A tryptophan on a helix of the target, flanked by small hydrophobic residues and charged side chains, marks this site on 2-amino-4-hydroxy-6-hydroxymethyldihydropteridine pyrophosphokinase from an Acidobacteriota bacterium. A 71-residue minibinder meets the site with its first and third helices. All structures and binding outcomes here come from prediction, not measurement.

Target sequence: MPTAQGAEGGGRKTERPIAVAFGSNLGDRREAILAAADEVSRILSEFQLSFLIETAPVGAGLENDPLYLNAAGVGRSTRSSRELLDAFLAIEQRHGRTRPRTNAPRTLDLDLILAGDEIVDEPGLRVPHPRFRERVFVLEPLATIAPDLIDPVTGKSIVELWRAIITAGR

Starting binder: MSNIGFVYSYMRGVRVAESPGTSAERIARLERFIARAERAAARTGSSEQAKRGFRQRLHNLLRLLRLKAEL

Backbone model:
């Protein structure tokens, strides 16, 4: 039974790739994503950030809603998926708190997309993220940094998932 | 340690890849952009790891553009 965490000989698992999605549609969106990416780079080793892509919210308030900036990141970690989720939530909360001005309701979204070959479905924790395969704004940036990373649910690589979604849409 | 550098140069490459033209023209422009960007990166004081990651991202972008051209 795993019991200990913390400093005791790093009882974590084998290091594996971690994929993360970034989103922002309020305030200085680029600053929020880059600052969050810097924080994530201190949690994940060998971290790489994709390009930033601007996307319209699908089916939302249309022309009056702010556009999203999205990015993907990949790094490596031995932390559990729960520990990673908690760390990302803390980053999100700091961005909400460090922007106490009038409007910061969705300054930053961080989503855990993949953690190696793990499949987890627990309250508040679903890995791989259940909807990433339908999101070109996740798949396209992720394909530029980790094209060969494997989705354990489908057995397909990121670039294969990307090809499927763009072929279906055109 | 943090490898956020080159994000803006990489984003410029994305704009080149999306510029108007035939698929062949887009690929050729991106290839020229990559050659220039790699030479410029070589002149910076960034770590070799950061430069390798930047090169990798640019070549993945070219791979995706070529795959789009096949569709």
């Amino acid at each position: 039974m795993p019991t200990a965490q913390g400093a005791e000989g790093g009882g974590r698992k084998t290091e594996r790739p971690i994929a993360v999605a970034f989103g922002s549609n309020l305030g200085d969106r680029r600053e929020a994503i880059l600052a969050a990416a810097d924080e994530v780079s201190r949690i994940l080793s060998e971290f790489q950030l994709s390009f930033l892509i601007e996307t319209a919210p699908v089916g939302a308030g249309l022309e009056n809603d702010p556009l999203y900036l999205n990015a993907a990141g990949v790094g490596r970690s031995t932390r559990s998926s729960r520990e990673l989720l908690d760390a990302f939530l803390a980053i999100e909360q700091r961005h909400g708190r460090t922007r106490p001005r009038t409007n910061a309701p969705r300054t930053l979204d961080l989503d855990l997309i993949l953690a190696g070959d793990e499949i987890v479905d627990e309250p508040g924790l679903r890995v791989p993220h259940p909807r990433f395969r339908e999101r070109v704004f996740v798949l396209e940036p992720l394909a530029t940094i980790a094209p060969d990373l494997i989705d354990p649910v489908t057995g397909k690589s990121i670039v294969e998932l990307w090809r499927a979604i763009i072929t279906a849409g055109r | 340690m943090s490898n956020i550098g080159f994000v803006y140069s990489y984003m410029r490459g994305v704009r080149v890849a999306e510029s108007p033209g035939t698929s062949a023209e887009r690929i050729a422009r991106l290839e020229r952009f990559i050659a220039r960007a790699e030479r410029a990166a070589a002149r910076t004081g960034s770590s070799e790891q950061a430069k390798r990651g930047f090169r990798q991202r640019l070549h993945n972008l070219l791979r995706l553009l070529r795959l789009k051209a096949e569709l």

Each design is made from, and compared with, the best sequence so far, called the parent.

## Design 1: Y8A

Tyr8, on the binder's first helix, rests against target Arg30 and Leu34. The sequence containing Y8A is predicted to bind more loosely, and the parent stays. No reliable complex emerges, but alanine is probably too short to reach those partners.

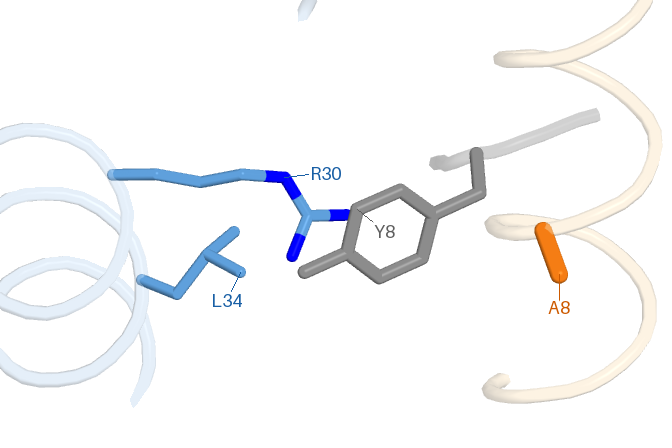
Y8A beside target Arg30 and Leu34, with the old side chain gray, the new one orange and target residues blue. In every panel, a dashed line is a polar contact in that particular model; only those that persist from model to model count as bonds in the text.

## Design 2: L64A

Leu64, on the binder's third helix, lies against target Ala143 and the tryptophan, Trp162. What L64A does to predicted binding is weaken it greatly. The binder cannot be placed with confidence. Removing three carbons plausibly leaves a gap in a hydrophobic contact.

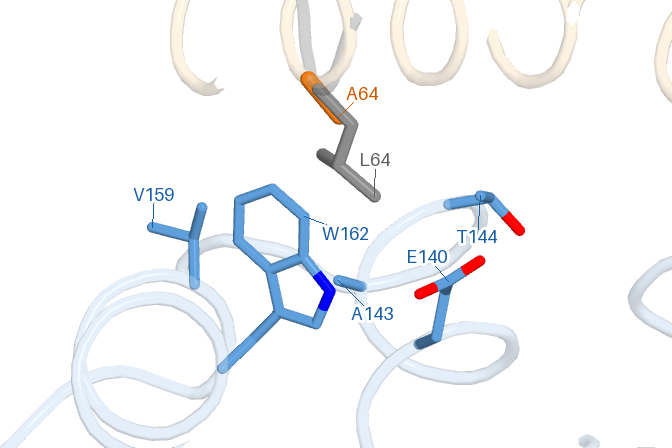
L64A laid onto the parent's pose, near target Ala143 and Trp162.

## Design 3: Q49N

Gln49, on the binder's third helix, only grazes target Glu46. The Q49N variant is predicted to bind worse, and its placement is uncertain. Asparagine keeps the amide on a shorter stem, and so marginal a contact does not explain the loss.

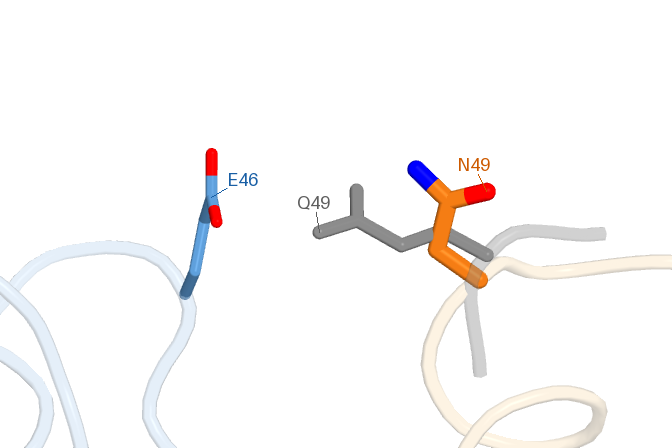
Q49N laid onto the parent's pose, near target Glu46.

## Design 4: N60G and L64M

On the binder's third helix, Asn60 hydrogen-bonds to the backbone of target Thr144 and touches Pro147, while Leu64 meets target Ala143 and Trp162. The sequence containing N60G and L64M is predicted to bind far more loosely, with no dependable pose. Glycine gives up the amide and favors helices poorly, and methionine is more flexible than leucine, so either could be responsible.

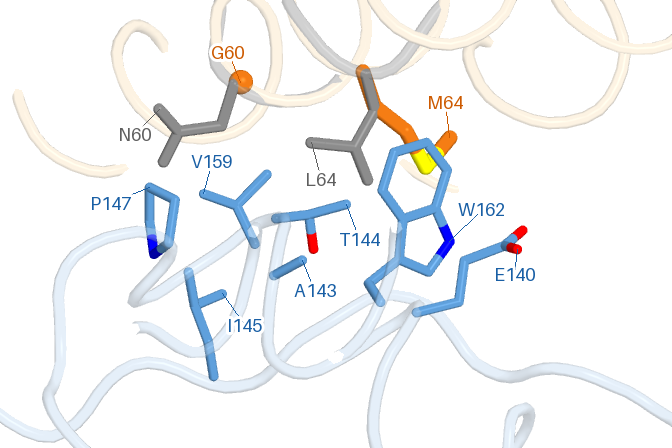
N60G and L64M on the parent's pose, with target Thr144, Pro147 and Trp162.

## Design 5: Y10F and L71R

Tyr10, on the binder's first helix, contacts target Ser50 and Phe51 and hydrogen-bonds to Thr144. The binder's terminal Leu71 touches target Ile166. Together, Y10F and L71R greatly weaken predicted binding, and the complex is poorly defined. Phenylalanine lacks the bonding hydroxyl and arginine brings charge to a nonpolar contact, but their effects cannot be separated.

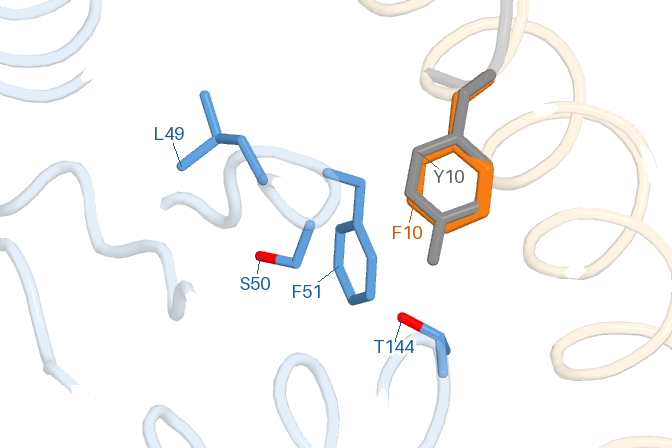
Y10F on the parent's pose, with target Ser50, Phe51 and Thr144.

## Design 6: V7Q

Val7, on the binder's first helix, leans on Leu49 in a target loop. The V7Q variant is predicted to bind better and becomes the parent. Gln7 keeps that contact and hydrogen-bonds to the backbone of target Leu49 and Ser50. Binder Tyr10 gains a bond to the backbone of target Phe51, while binder Met11 loses touch with target Leu52. The longer, polar side chain seems to satisfy exposed backbone groups as valine cannot.

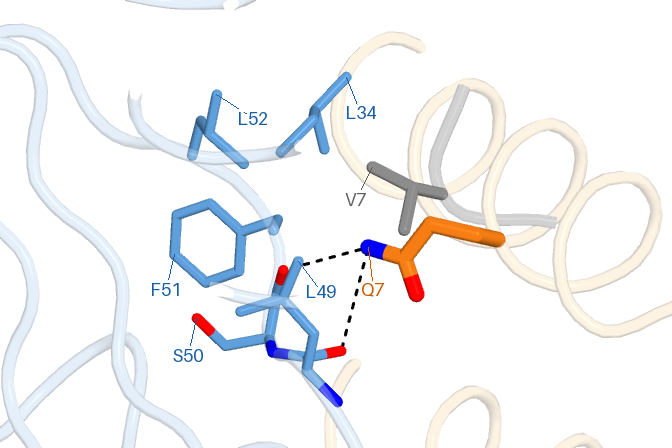
V7Q beside target Leu49, Ser50 and Phe51.

## Design 7: L64T and E70D

Binder Leu64 sits against target Ala143 and Trp162, and Glu70, farther along the same helix, forms a salt bridge with target Arg163. The sequence containing L64T and E70D is predicted to bind far more loosely, without a trustworthy pose. Threonine is smaller and more polar than leucine, and aspartate shortens the reach of the charge. Either may contribute.

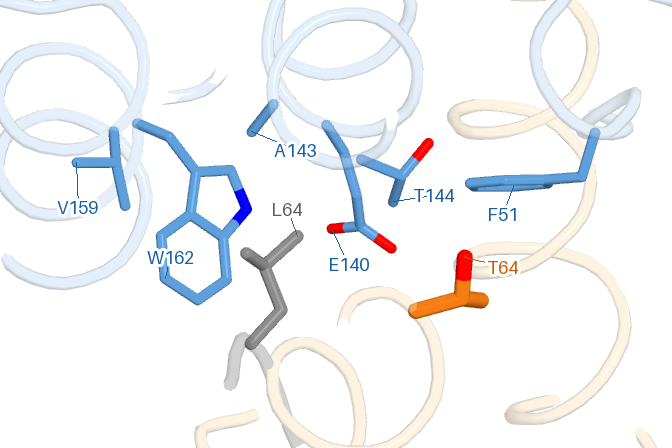
L64T on the parent's pose, with target Ala143 and Trp162.

## Design 8: L67E

Leu67, on the binder's third helix, lies across target Trp162 and Arg163. What L67E does to predicted binding is weaken it sharply. No clear arrangement is found. Despite the nearby arginine, a carboxylate is probably a poor replacement for hydrocarbon against the indole ring.

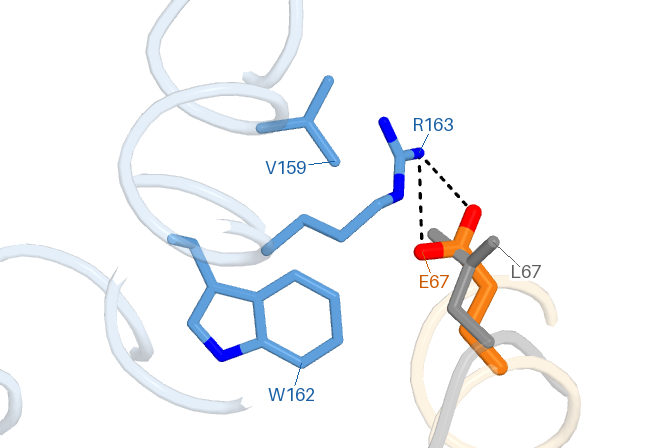
L67E beside target Val159, Trp162 and Arg163.

## Design 9: M11E

Met11, on the binder's first helix, touches target Phe51. The M11E variant is predicted to bind far better and becomes the parent, retaining V7Q. Glu11 still contacts Phe51 and adds a salt bridge to target Arg30. Glutamate likely suits this spot because its methylenes can preserve packing while its tip reaches an opposite charge.

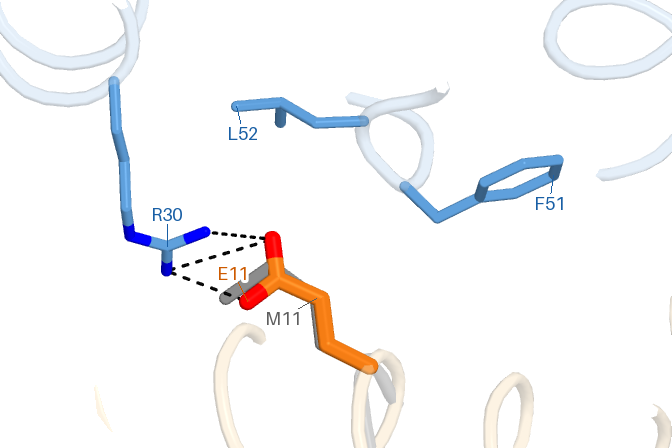
M11E beside target Arg30 and Phe51.

## Design 10: Q7K and Y8F

In this parent, binder Gln7 bonds to the backbone of target Ser50, and binder Tyr8 only brushes target Arg30. The sequence containing Q7K and Y8F is predicted to bind far more loosely, and its position is unresolved. Trading a bonding amide for a positive charge is a plausible cause, although the missing tyrosine hydroxyl cannot be excluded.

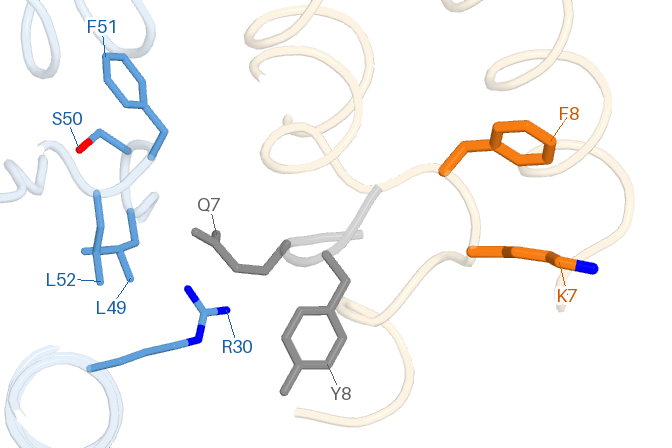
Q7K and Y8F on the parent's pose, with target Arg30 and Ser50.

## Design 11: L64Y

Tyrosine replaces the binder leucine that contacts target Ala143 and Trp162. The predicted effect of L64Y is to weaken binding greatly. Tyr64 keeps both partners, touches target Thr144 and hydrogen-bonds to Glu140, and its neighbors pick up some packing. However, binder Asn60 loses its bond and packing with target Thr144, and binder Arg57 leaves target Ile145. The bulky ring apparently disturbs the surrounding fit, costing more than the added contacts repay.

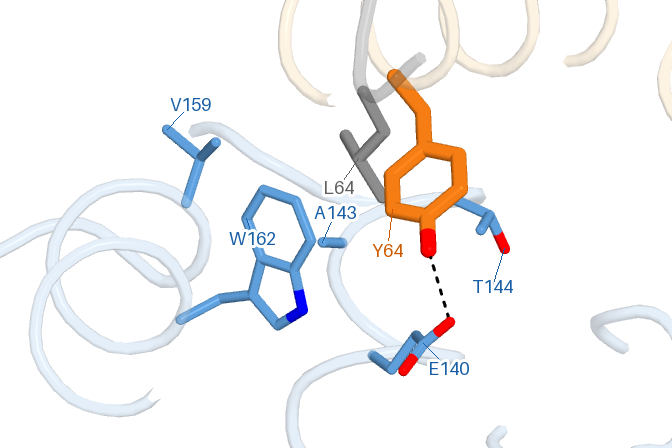
L64Y among target Glu140, Ala143, Thr144 and Trp162.

## Design 12: Y8L and G53Q

Binder Tyr8 skims target Arg30, and Gly53, on the binder's third helix, scarcely reaches target Gln48. The variant with Y8L and G53Q is predicted to bind better, and both substitutions pass into the parent. Leu8 remains peripheral, whereas Gln53 rests on Gln48 and hydrogen-bonds to the backbone of target Glu46. These contacts suggest a role for glutamine, but neither substitution is tested alone.

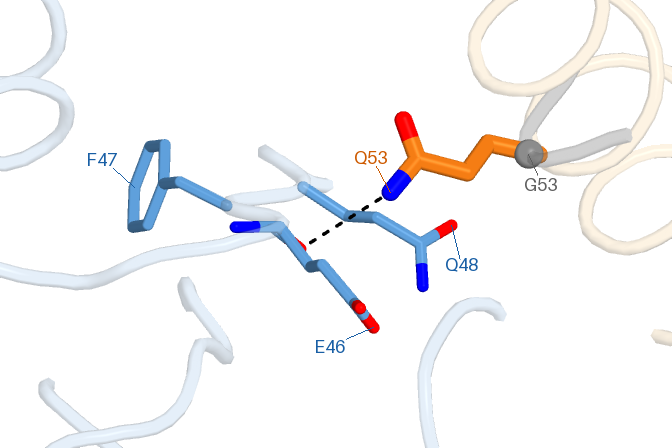
G53Q beside target Glu46, Phe47 and Gln48.

## Design 13: E11K and L64E

Binder Glu11 pairs with target Arg30 and touches Phe51, while binder Leu64 covers target Ala143 and Trp162. The sequence containing E11K and L64E is predicted to bind far more loosely, yielding no credible complex. Lysine would face a like charge and glutamate a hydrophobic surface, so both could be harmful.

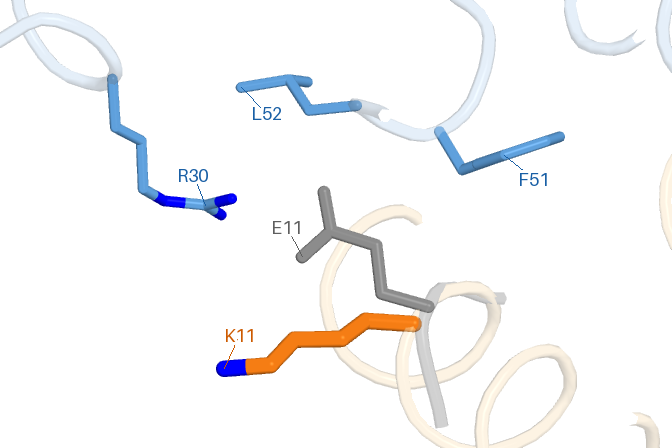
E11K on the parent's pose, with target Arg30 and Phe51.

## Design 14: Y10S and V14Y

Binder Tyr10 lies against target Ser50, Phe51 and Thr144, hydrogen-bonding to the last two. One turn along, binder Val14 also touches Phe51. What Y10S and V14Y do to predicted binding is weaken it. Ser10 retains only packing with Phe51, while Tyr14 contacts target Phe51 and Ile53 and bonds to Glu140. Binder Lys68 gains contact with target Ile166 but loses its bridge to Glu140, and binder Gln53 and Arg57 lose their bonds to the target backbone. The new tyrosine seems unable to make up for the lost network.

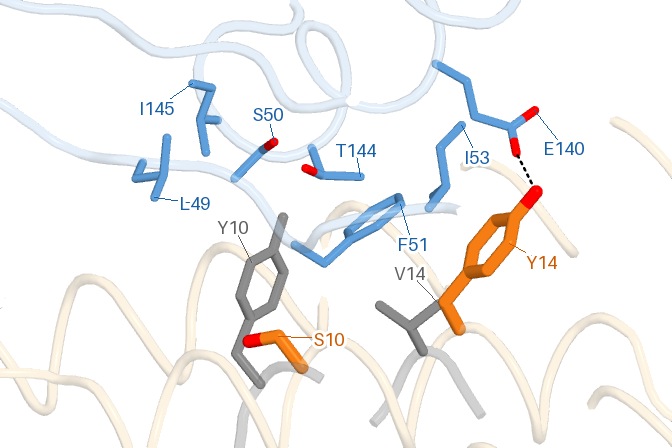
Y10S and V14Y near target Phe51, Ile53, Glu140 and Thr144.

## Design 15: K51R and L71A

Lys51, on the binder's third helix, has no consistent partner on the target. Binder Leu71 touches target Ile166 and Arg170, bonding to the latter through its own backbone. The variant with K51R and L71A is predicted to bind worse. Arg51 likewise finds no steady partner, and Ala71 only grazes target Thr167 and Arg170. Lost terminal packing is the likelier cause, though it is not isolated.

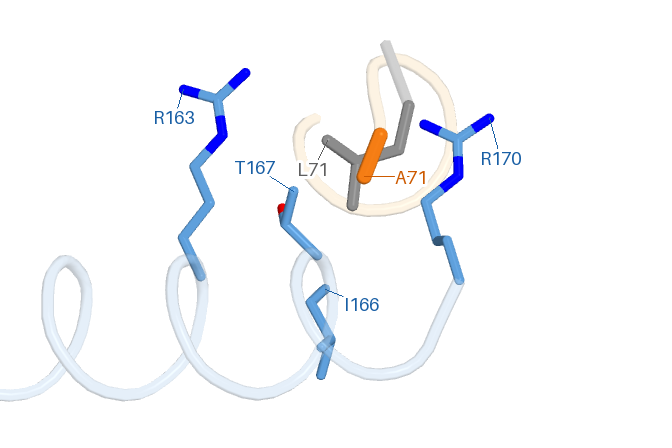
L71A near target Ile166, Thr167 and Arg170.

## What the target favors

The best sequence is design 12, which carries V7Q, Y8L, M11E and G53Q. It is predicted to bind far better than the start, with a confidently modelled interface.

Final binder: MSNIGFQLSYERGVRVAESPGTSAERIARLERFIARAERAAARTGSSEQAKRQFRQRLHNLLRLLRLKAEL

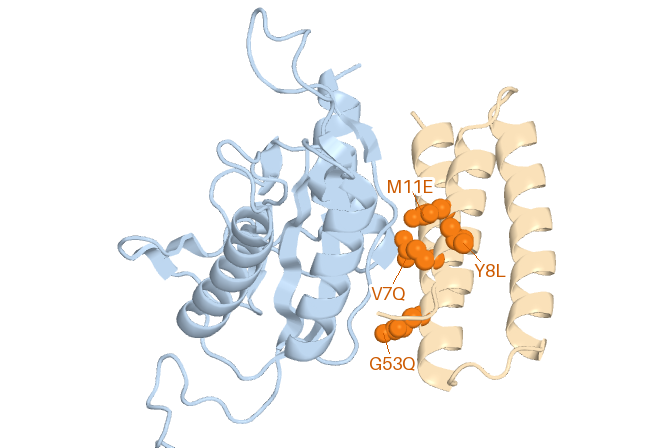
The final complex, with the target pale blue, the binder pale orange and side chains that differ from the start as orange spheres.

The predictions favor medium-sized hydrophobic side chains around target Trp162. Leucine suits binder positions 64 and 67, and probably also 71, beside target Ile166. On the target loop from Glu46 to Phe51, they favor side chains that hydrogen-bond to backbone, supplied by binder Gln7, Tyr10, Gln53 and Arg57. Binder Tyr10 and Asn60 also bond to target Thr144, and binder Val14 adds packing on target Phe51.

Complementary charges complete the modelled interface. Binder Glu11 opposite target Arg30 has the most direct support, while binder Arg63, Lys68 and Glu70 pair with target Asp148, Glu140 and Arg163, respectively. Binder Glu18 lies near the like charge of target Glu140, a possible liability that remains untested.

The predictions argue against shrinking binder Leu64 to alanine, enlarging it to tyrosine, or putting an acid at position 67, and also against alanine at 8 and asparagine at 49. Less certainly, because the substitutions come in pairs, they disfavor removing the hydrogen-bonding groups of binder Gln7, Tyr10 and Asn60, or reversing the charge at position 11.